Side-chain swaps in a nanobody designed against a phage integrase

The target was a phage integrase from Alphaproteobacteria, or possibly one domain of it.

Target sequence: MPVSAPMPKPRMVKKTTKAPKAQPLMLSGALKRFVLDNPHASADTKKATQRAVDLFLQAFGDAPVSIIGGEKAGAFRDLLFSLPASLGKRKSSLTLEEEAQRAREEGLPTLSGKSVKNHMMRLSALWNQLHQREQITRNPWTGWNFENGQKTVRRSWTTKELALLASAS

Starting nanobody sequence: EVQLLESGGGEVQPGGSLRLSCAASGFTLPDHNMSWYRQAPGKQREWVSVIAFLDFTWYAESVKGRFTISRDNAKNTLYLQMSSLRAEDTAVYYCAKFEYPYSRSSQYWGQGTLVTVKP

Predicted complex (target, then binder):
Amino acid sequence: MPVSAPMPKPRMVKKTTKAPKAQPLMLSGALKRFVLDNPHASADTKKATQRAVDLFLQAFGDAPVSIIGGEKAGAFRDLLFSLPASLGKRKSSLTLEEEAQRAREEGLPTLSGKSVKNHMMRLSALWNQLHQREQITRNPWTGWNFENGQKTVRRSWTTKELALLASAS
Amino acid sequence: EVQLLESGGGEVQPGGSLRLSCAASGFTLPDHNMSWYRQAPGKQREWVSVIAFLDFTWYAESVKGRFTISRDNAKNTLYLQMSSLRAEDTAVYYCAKFEYPYSRSSQYWGQGTLVTVKP
């Protein structure tokens, strides 16, 4: 049985003087806009973008694109490197943390640098479009190293982000 | 069947505090990303805060430093502790559960609880 339906949106207030105060664009809304704005993008491009965004949303929840910065981009990269290469090939009830834990404990192959790079580049392409639309001021998805075991070259980790990758408690 | 029930709203003076609750049933709340949204009269629903199942929290700039999202695993309940309340915080507050894949799914919403900050 479906639970609650989406609540109706408030009616937009029109003003005749200055432009209205901008509403924060959520990452989930940015994905929906991307799909609508790119009707001619290949099905593979749309699916790959959707998958990368959905993985981020699963890990960190929905948030305004304007506050997703380098700390979260780096945390996402490192999470992706910890995920099993088989992720998404079978239905699973595990959270992403549980998938990463299983891969560690069972010694499973994890995502390749190429696979991690592909996810990060899909997010980078989305941010380039957001930048063109003036929804963000910088792209946090550029400049990362995708060789397994390589140091992060651009940003230091916060204690909270490191706890995410190590969280078994 | 997922159900979310908000409570704890009411009238408060500027500078005051309230704690909102969202009792969840039909799922284990700590295993999911959970959010608070609000909708003021005549405005679009706006995001307030999210707690990820790994305890990362994010806040809208307008509430950062004043609001704290948390949860109690034993009670399967999400909280929003609000302090230093202002007139612009007057709204109906909703909790929401994320459903995946997010791009094709609706979030689950509660009915909301009204917070009024009187001048």
């Amino acid at each position: 049985m479906p639970v609650s339906a989406p609540m109706p949106k408030p009616r937009m207030v029109k003003k005749t003087t200055k432009a209205p105060k901008a509403q924060p664009l959520m990452l989930s809304g940015a994905l929906k806009r991307f799909v609508l704005d790119n009707p001619h993008a290949s099905a593979d491009t749309k699916k790959a973008t959707q998958r990368a965004v959905d993985l981020f949303l699963q890990a960190f929840g929905d948030a305004p694109v304007s506050i997703i910065g380098g700390e979260k981009a780096g945390a996402f990269r490192d999470l992706l490197f910890s995920l099993p290469a088989s992720l998404g090939k079978r239905k699973s009830s595990l959270t992403l943390e549980e998938e990463a834990q299983r891969a560690r404990e069972e010694g499973l192959p994890t995502l390749s640098g190429k696979s991690v790079k592909n996810h990060m580049m899909r997010l980078s392409a989305l941010w380039n479009q957001l930048h063109q639309r003036e929804q963000i001021t910088r792209n946090p998805w550029t400049g990362w190293n995708f060789e397994n075991g390589q140091k992060t070259v651009r940003r230091s980790w916060t204690t909270k982000e490191l706890a995410l990758l190590a969280s078994a408690s | 069947e997922v159900q979310l029930l908000e409570s704890g709203g009411g009238e408060v003076q500027p500078g005051g505090s309230l704690r909102l609750s969202c009792a969840a049933s039909g799922f284990t709340l700590p295993d999911h990303n959970m959010s608070w949204y609000r909708q003021a009269p005549g405005k679009q629903r706006e995001w307030v805060s999210v707690i990820a199942f790994l305890d990362f929290t994010w806040y809208a700039e307008s509430v950062k430093g004043r609001f704290t999202i948390s949860r109690d695993n034993a009670k399967n309940t999400l909280y929003l502790q609000m302090s230093s309340l202002r007139a612009e915080d007057t709204a109906v507050y909703y909790c929401a559960k994320f459903e995946y894949p997010y791009s094709r799914s609706s979030q689950y919403w509660g009915q909301g609880t009204l917070v009024t900050v009187k001048p």

The site centred on target residues L57 to F60, at the end of a helix, and the following loop, G61 to P64. It offered nonpolar side chains and exposed backbone, with acidic D54 and E97 nearby. The starting nanobody met it with all three binding loops (CDR1 to CDR3) and framework residue W47. Each round altered the working design, meaning the best nanobody so far. All structures and binding effects came from computation, not measurement.

1. The CDR2 swap W58I ranked worse than the starting design. The tryptophan had hydrogen-bonded to the backbone of target F60 and lain against F60, A63, I67, I68 and K72. Isoleucine is smaller and has no side-chain hydrogen-bond donor, which may have mattered here, but the variant could not be placed reliably.

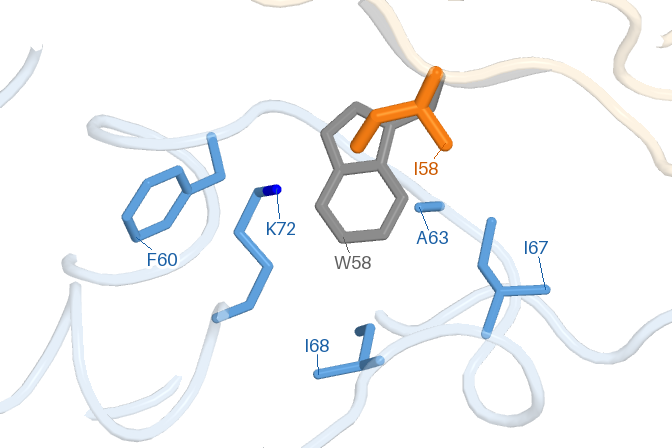
W58I laid onto the earlier pose, with the old side chain gray, the new one orange, and target F60, I67 and K72 among the blue residues. These views use one predicted model apiece and draw its polar contacts as dashes; only those that persist from model to model count as bonds in the text.

2. W58S, at the same position, was predicted to weaken binding. Serine can form hydrogen bonds but is too short to span the surface around target F60 and I67. No dependable pose emerged, so the cause remained uncertain.

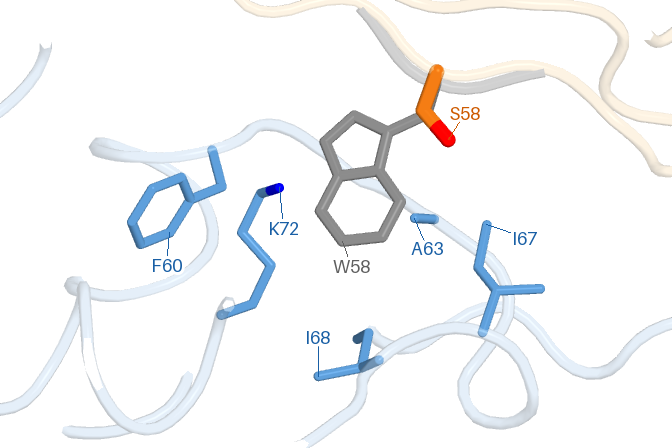
W58S superimposed on the earlier pose, near target F60, A63 and I67.

3. Y100W, in CDR3, ranked worse. The tyrosine had rested on target L57 and Q58 and hydrogen-bonded to the L57 backbone. The larger indole may have fitted poorly against this helix, although the variant's position was too uncertain to tell.

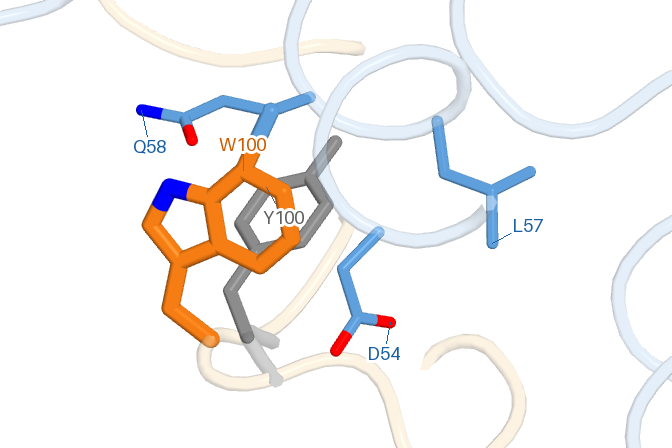
Y100W beside target D54, L57 and Q58.

4. With N33H in CDR1, predicted binding weakened. The asparagine had hydrogen-bonded to the backbone of target L57 and Q58 and touched G61. A histidine ring was perhaps too bulky so close to the main chain, but no trustworthy model showed this.

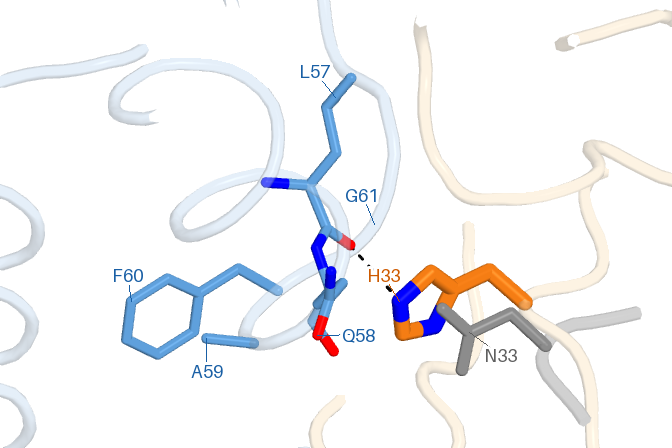
N33H alongside target residues L57 to G61.

5. The CDR2 swap L54V ranked worse. Leucine had leaned on target E97, and valine offered less reach with nothing to complement the charge. That reading was tentative because the complex was not confidently modelled.

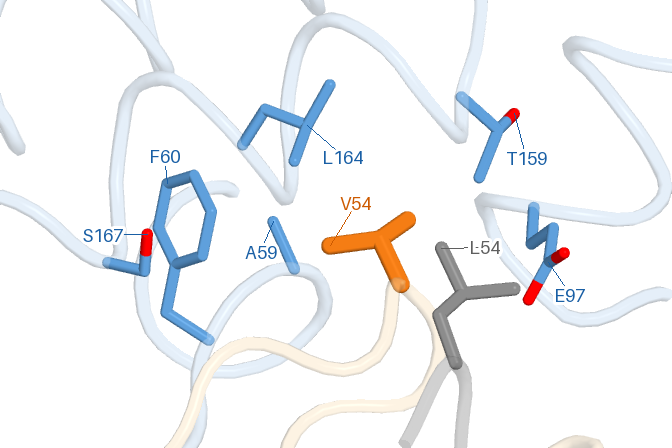
L54V with target A59, F60 and E97.

6. D55W, also in CDR2, was predicted to weaken binding. The aspartate had made no lasting contact with the target and the variant had no reliable placement, so contacts did not explain the result. The starting nanobody remained the working design.

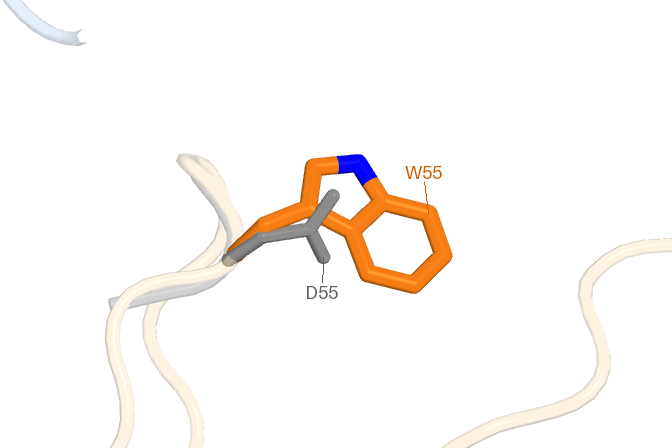
D55W laid onto the earlier pose, with no target residue near enough to draw.

7. L54R ranked far better and became the working design. Where leucine had only touched target E97, arginine formed a salt bridge with it. Since valine had ranked worse here, a long, positively charged side chain was the likely source of the gain. The nanobody also shifted, bringing its P101 against target D54 and its D31 near the like-charged target E98. Binder W47, F53 and S103 lost their packing against target I67, T95 and Q50, respectively.

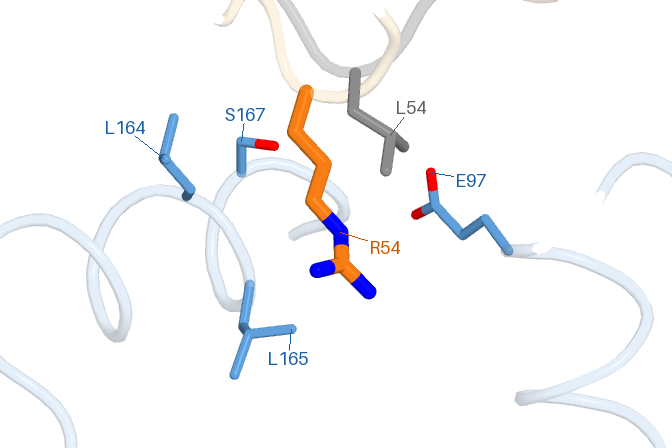
L54R with target E97, L164, L165 and S167.

8. In CDR3, Y102R was predicted to strengthen binding and was kept. The tyrosine had touched target S28 and L57, hydrogen-bonding to S28 and, through its backbone, to target D54. Arginine held no steady contact, so its own interactions did not account for the improvement. The benefit may have arisen elsewhere, as binder H32, N33 and W47 gained contact with target T95, F60 and I67, respectively.

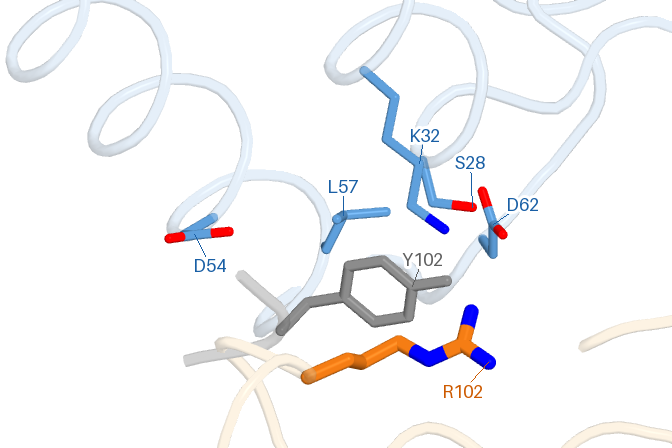
Y102R with target S28, D54, L57 and D62.

9. Together, N33E, V50Y, Y59M and Y100Q ranked far worse than the working design. Binder N33 had hydrogen-bonded to the target backbone and Y100 had covered target L57 and Q58. In CDR2, V50 had only grazed target F60 to D62, and Y59 had grazed I67. Glutamate cannot donate asparagine's hydrogen bonds, and tyrosine at position 50 might have crowded the target loop. The variant lacked a credible pose, however, and no single swap could be blamed.

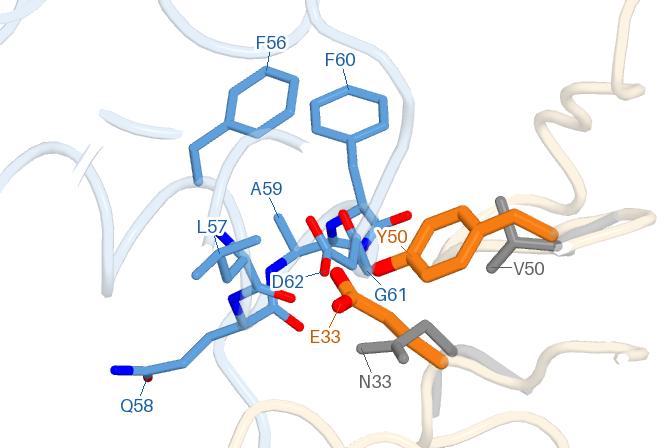
N33E and V50Y overlaid on the earlier pose, beside target residues F56 to D62.

10. A52R, F53L, W58M and P101T were jointly predicted to weaken binding greatly. Binder A52, F53 and W58 had all touched target F60, with F53 also making a main-chain hydrogen bond to target A59, while P101 had met target D54. A long, charged arginine in place of alanine may have disturbed the nonpolar cluster around F60. Its effect could not be separated from the others, and the new contacts could not be established.

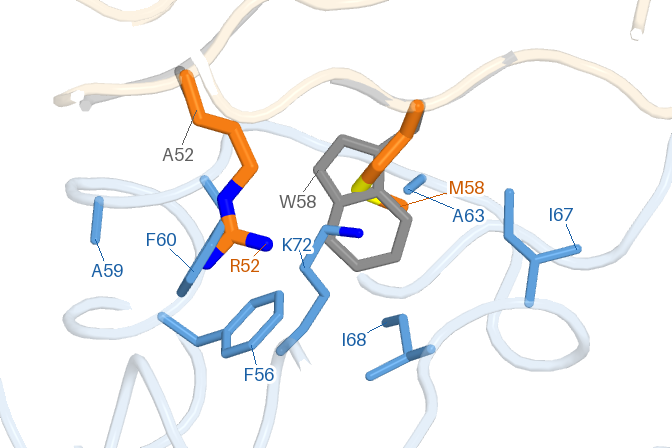
W58M and A52R laid onto the earlier pose, near target A59, F60, I67 and K72.

11. The combination of D31S, Y100T, P101K and R104Y left the ranking about the same and was not adopted. In a shifted pose, S31 touched target T95 and E98 without the aspartate's like-charge pairing. In CDR3, T100 gave up the tyrosine's packing, K101 lost the proline's contact with target D54, and Y104 only brushed that residue. Binder F53 gained target E97 but lost its hydrogen bond to A59, and binder F98 reached target L57. Gains and losses may have cancelled.

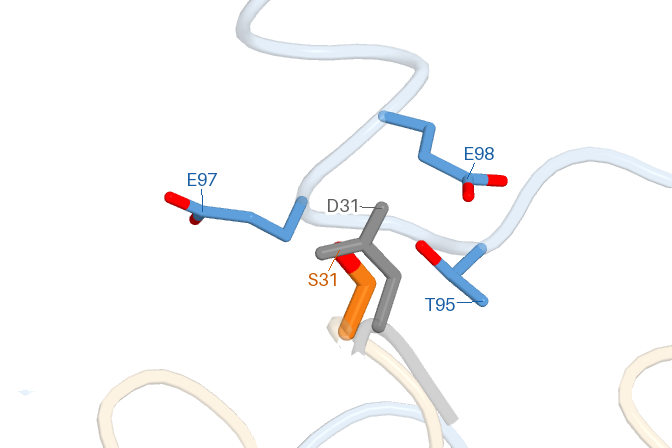
D31S beside target T95, E97 and E98.

12. F98Q, in CDR3, ranked far worse. The phenylalanine had no steady target contact in the working design, whereas glutamine hydrogen-bonded to the backbone of target L57. However, the pose moved, separating binder D31 from target T95 and binder Y100 from L57. The aromatic ring may have supported the loop's shape, a role that a new hydrogen bond would not replace.

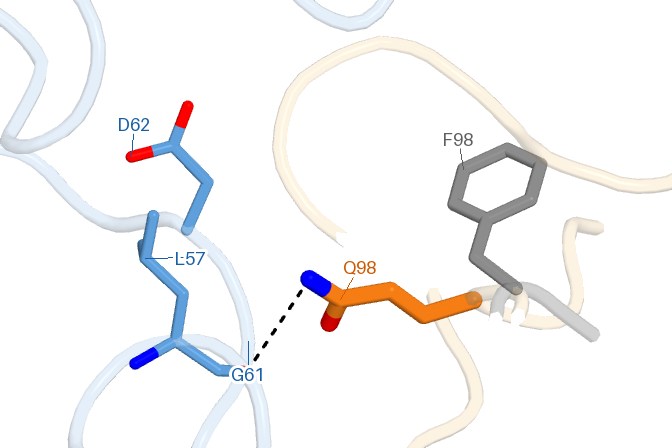
F98Q with target L57, G61 and D62.

13. Introduced together, N33P, F53Y, W58A and S105V ranked better, and all were carried forward. P33 lost the asparagine's hydrogen bonds but sat against target Q58, F60 and G61. Y53 kept the main-chain bond to target A59 and the packing against A59, F60 and L79, and also reached E97. A58 only skimmed target I67 and K72, and V105, replacing a serine with no steady contact, lightly touched target S28 and D62. No swap could be credited alone. Given rounds 1 and 2, the tolerance for losing W58 may have depended on the accompanying swaps or the earlier change of pose.

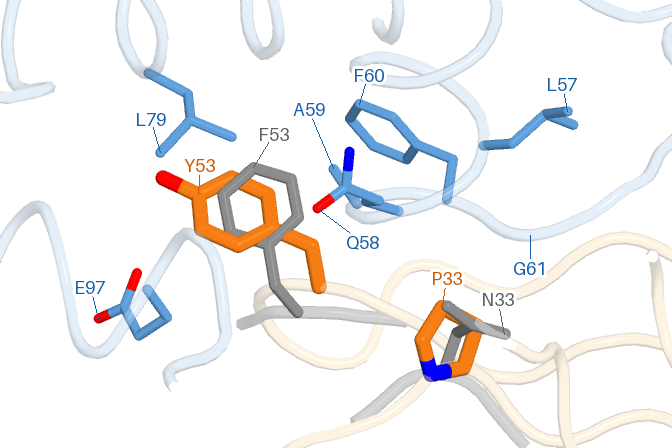
F53Y and N33P with target Q58, A59, F60, G61, L79 and E97.

14. Y100I made little difference to predicted binding, and the tyrosine stayed. It had by then been touching only target Q58, whereas isoleucine met D54, L57 and Q58. An aromatic ring therefore seemed unnecessary here, and the wider contact brought no clear advantage.

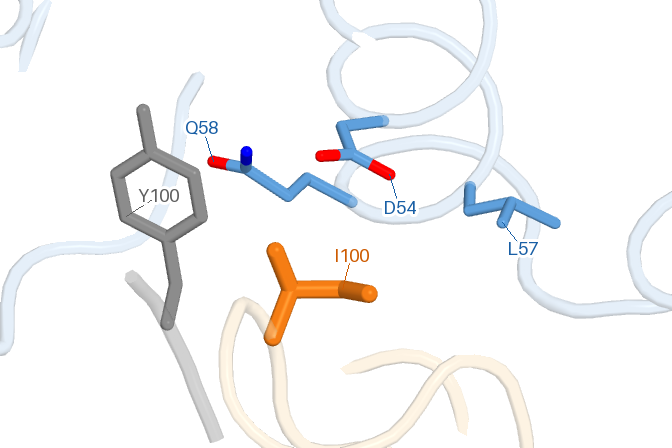
Y100I next to target D54, L57 and Q58.

15. The CDR2 swap F56H ranked worse. The phenylalanine had lain across target F60, E71, K72 and A75, of which histidine retained only F60 and A75. The pose shifted, giving the binder's T57 backbone a hydrogen bond to target K72 but bringing binder R54 near the like-charged target R104. The smaller, more polar ring probably covered this patch less well.

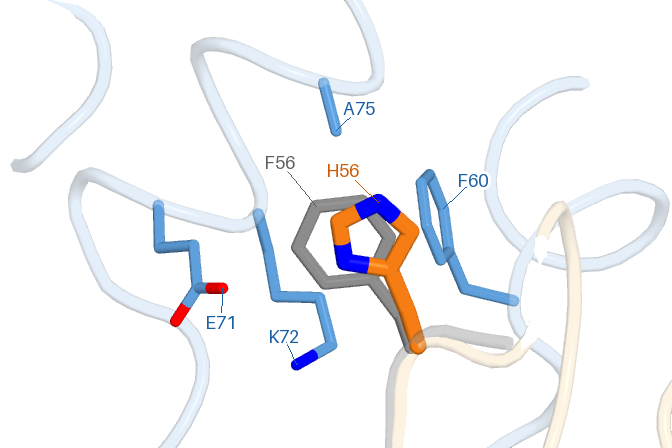
F56H with the old binder laid onto the new pose, near target F60, E71, K72 and A75.

The best design overall came from round 13 and carried N33P, F53Y, L54R, W58A, Y102R and S105V. It ranked far better than the start, and its interface was confidently predicted.

Final nanobody sequence: EVQLLESGGGEVQPGGSLRLSCAASGFTLPDHPMSWYRQAPGKQREWVSVIAYRDFTAYAESVKGRFTISRDNAKNTLYLQMSSLRAEDTAVYYCAKFEYPRSRVSQYWGQGTLVTVKP

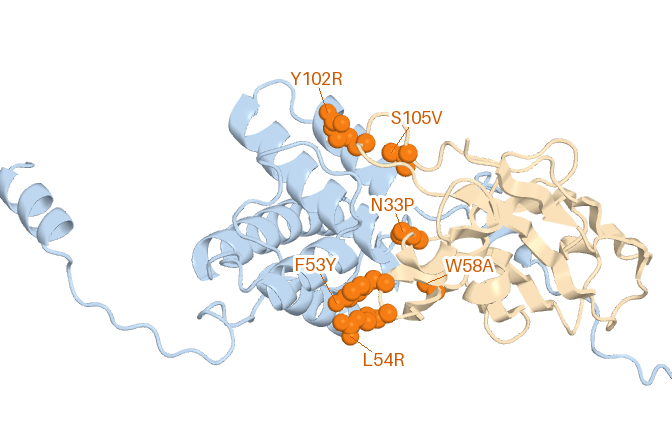
The final complex, with the target pale blue, the nanobody pale orange and the side chains that differ from the start as orange spheres.

The predictions favored a binder that surrounded target F60 with nonpolar side chains and offered a positive charge to target E97. CDR2 carried much of this interface through a small A52, aromatic rings at 53 and 56, and arginine at 54, the most beneficial single swap. A compact residue at binder position 33 fitted the helix end, framework W47 covered target M26, A63, P64 and I67, and binder D31 and H32 met target T95. In CDR3, phenylalanine was strongly preferred to glutamine at 98, tyrosine and isoleucine served about equally at 100, and arginine outranked tyrosine at 102. The predictions disfavored histidine at 33 or 56, valine at 54 and tryptophan at 55 or 100. Shrinking W58 alone was unfavorable in the starting design, although alanine was accepted there alongside other swaps.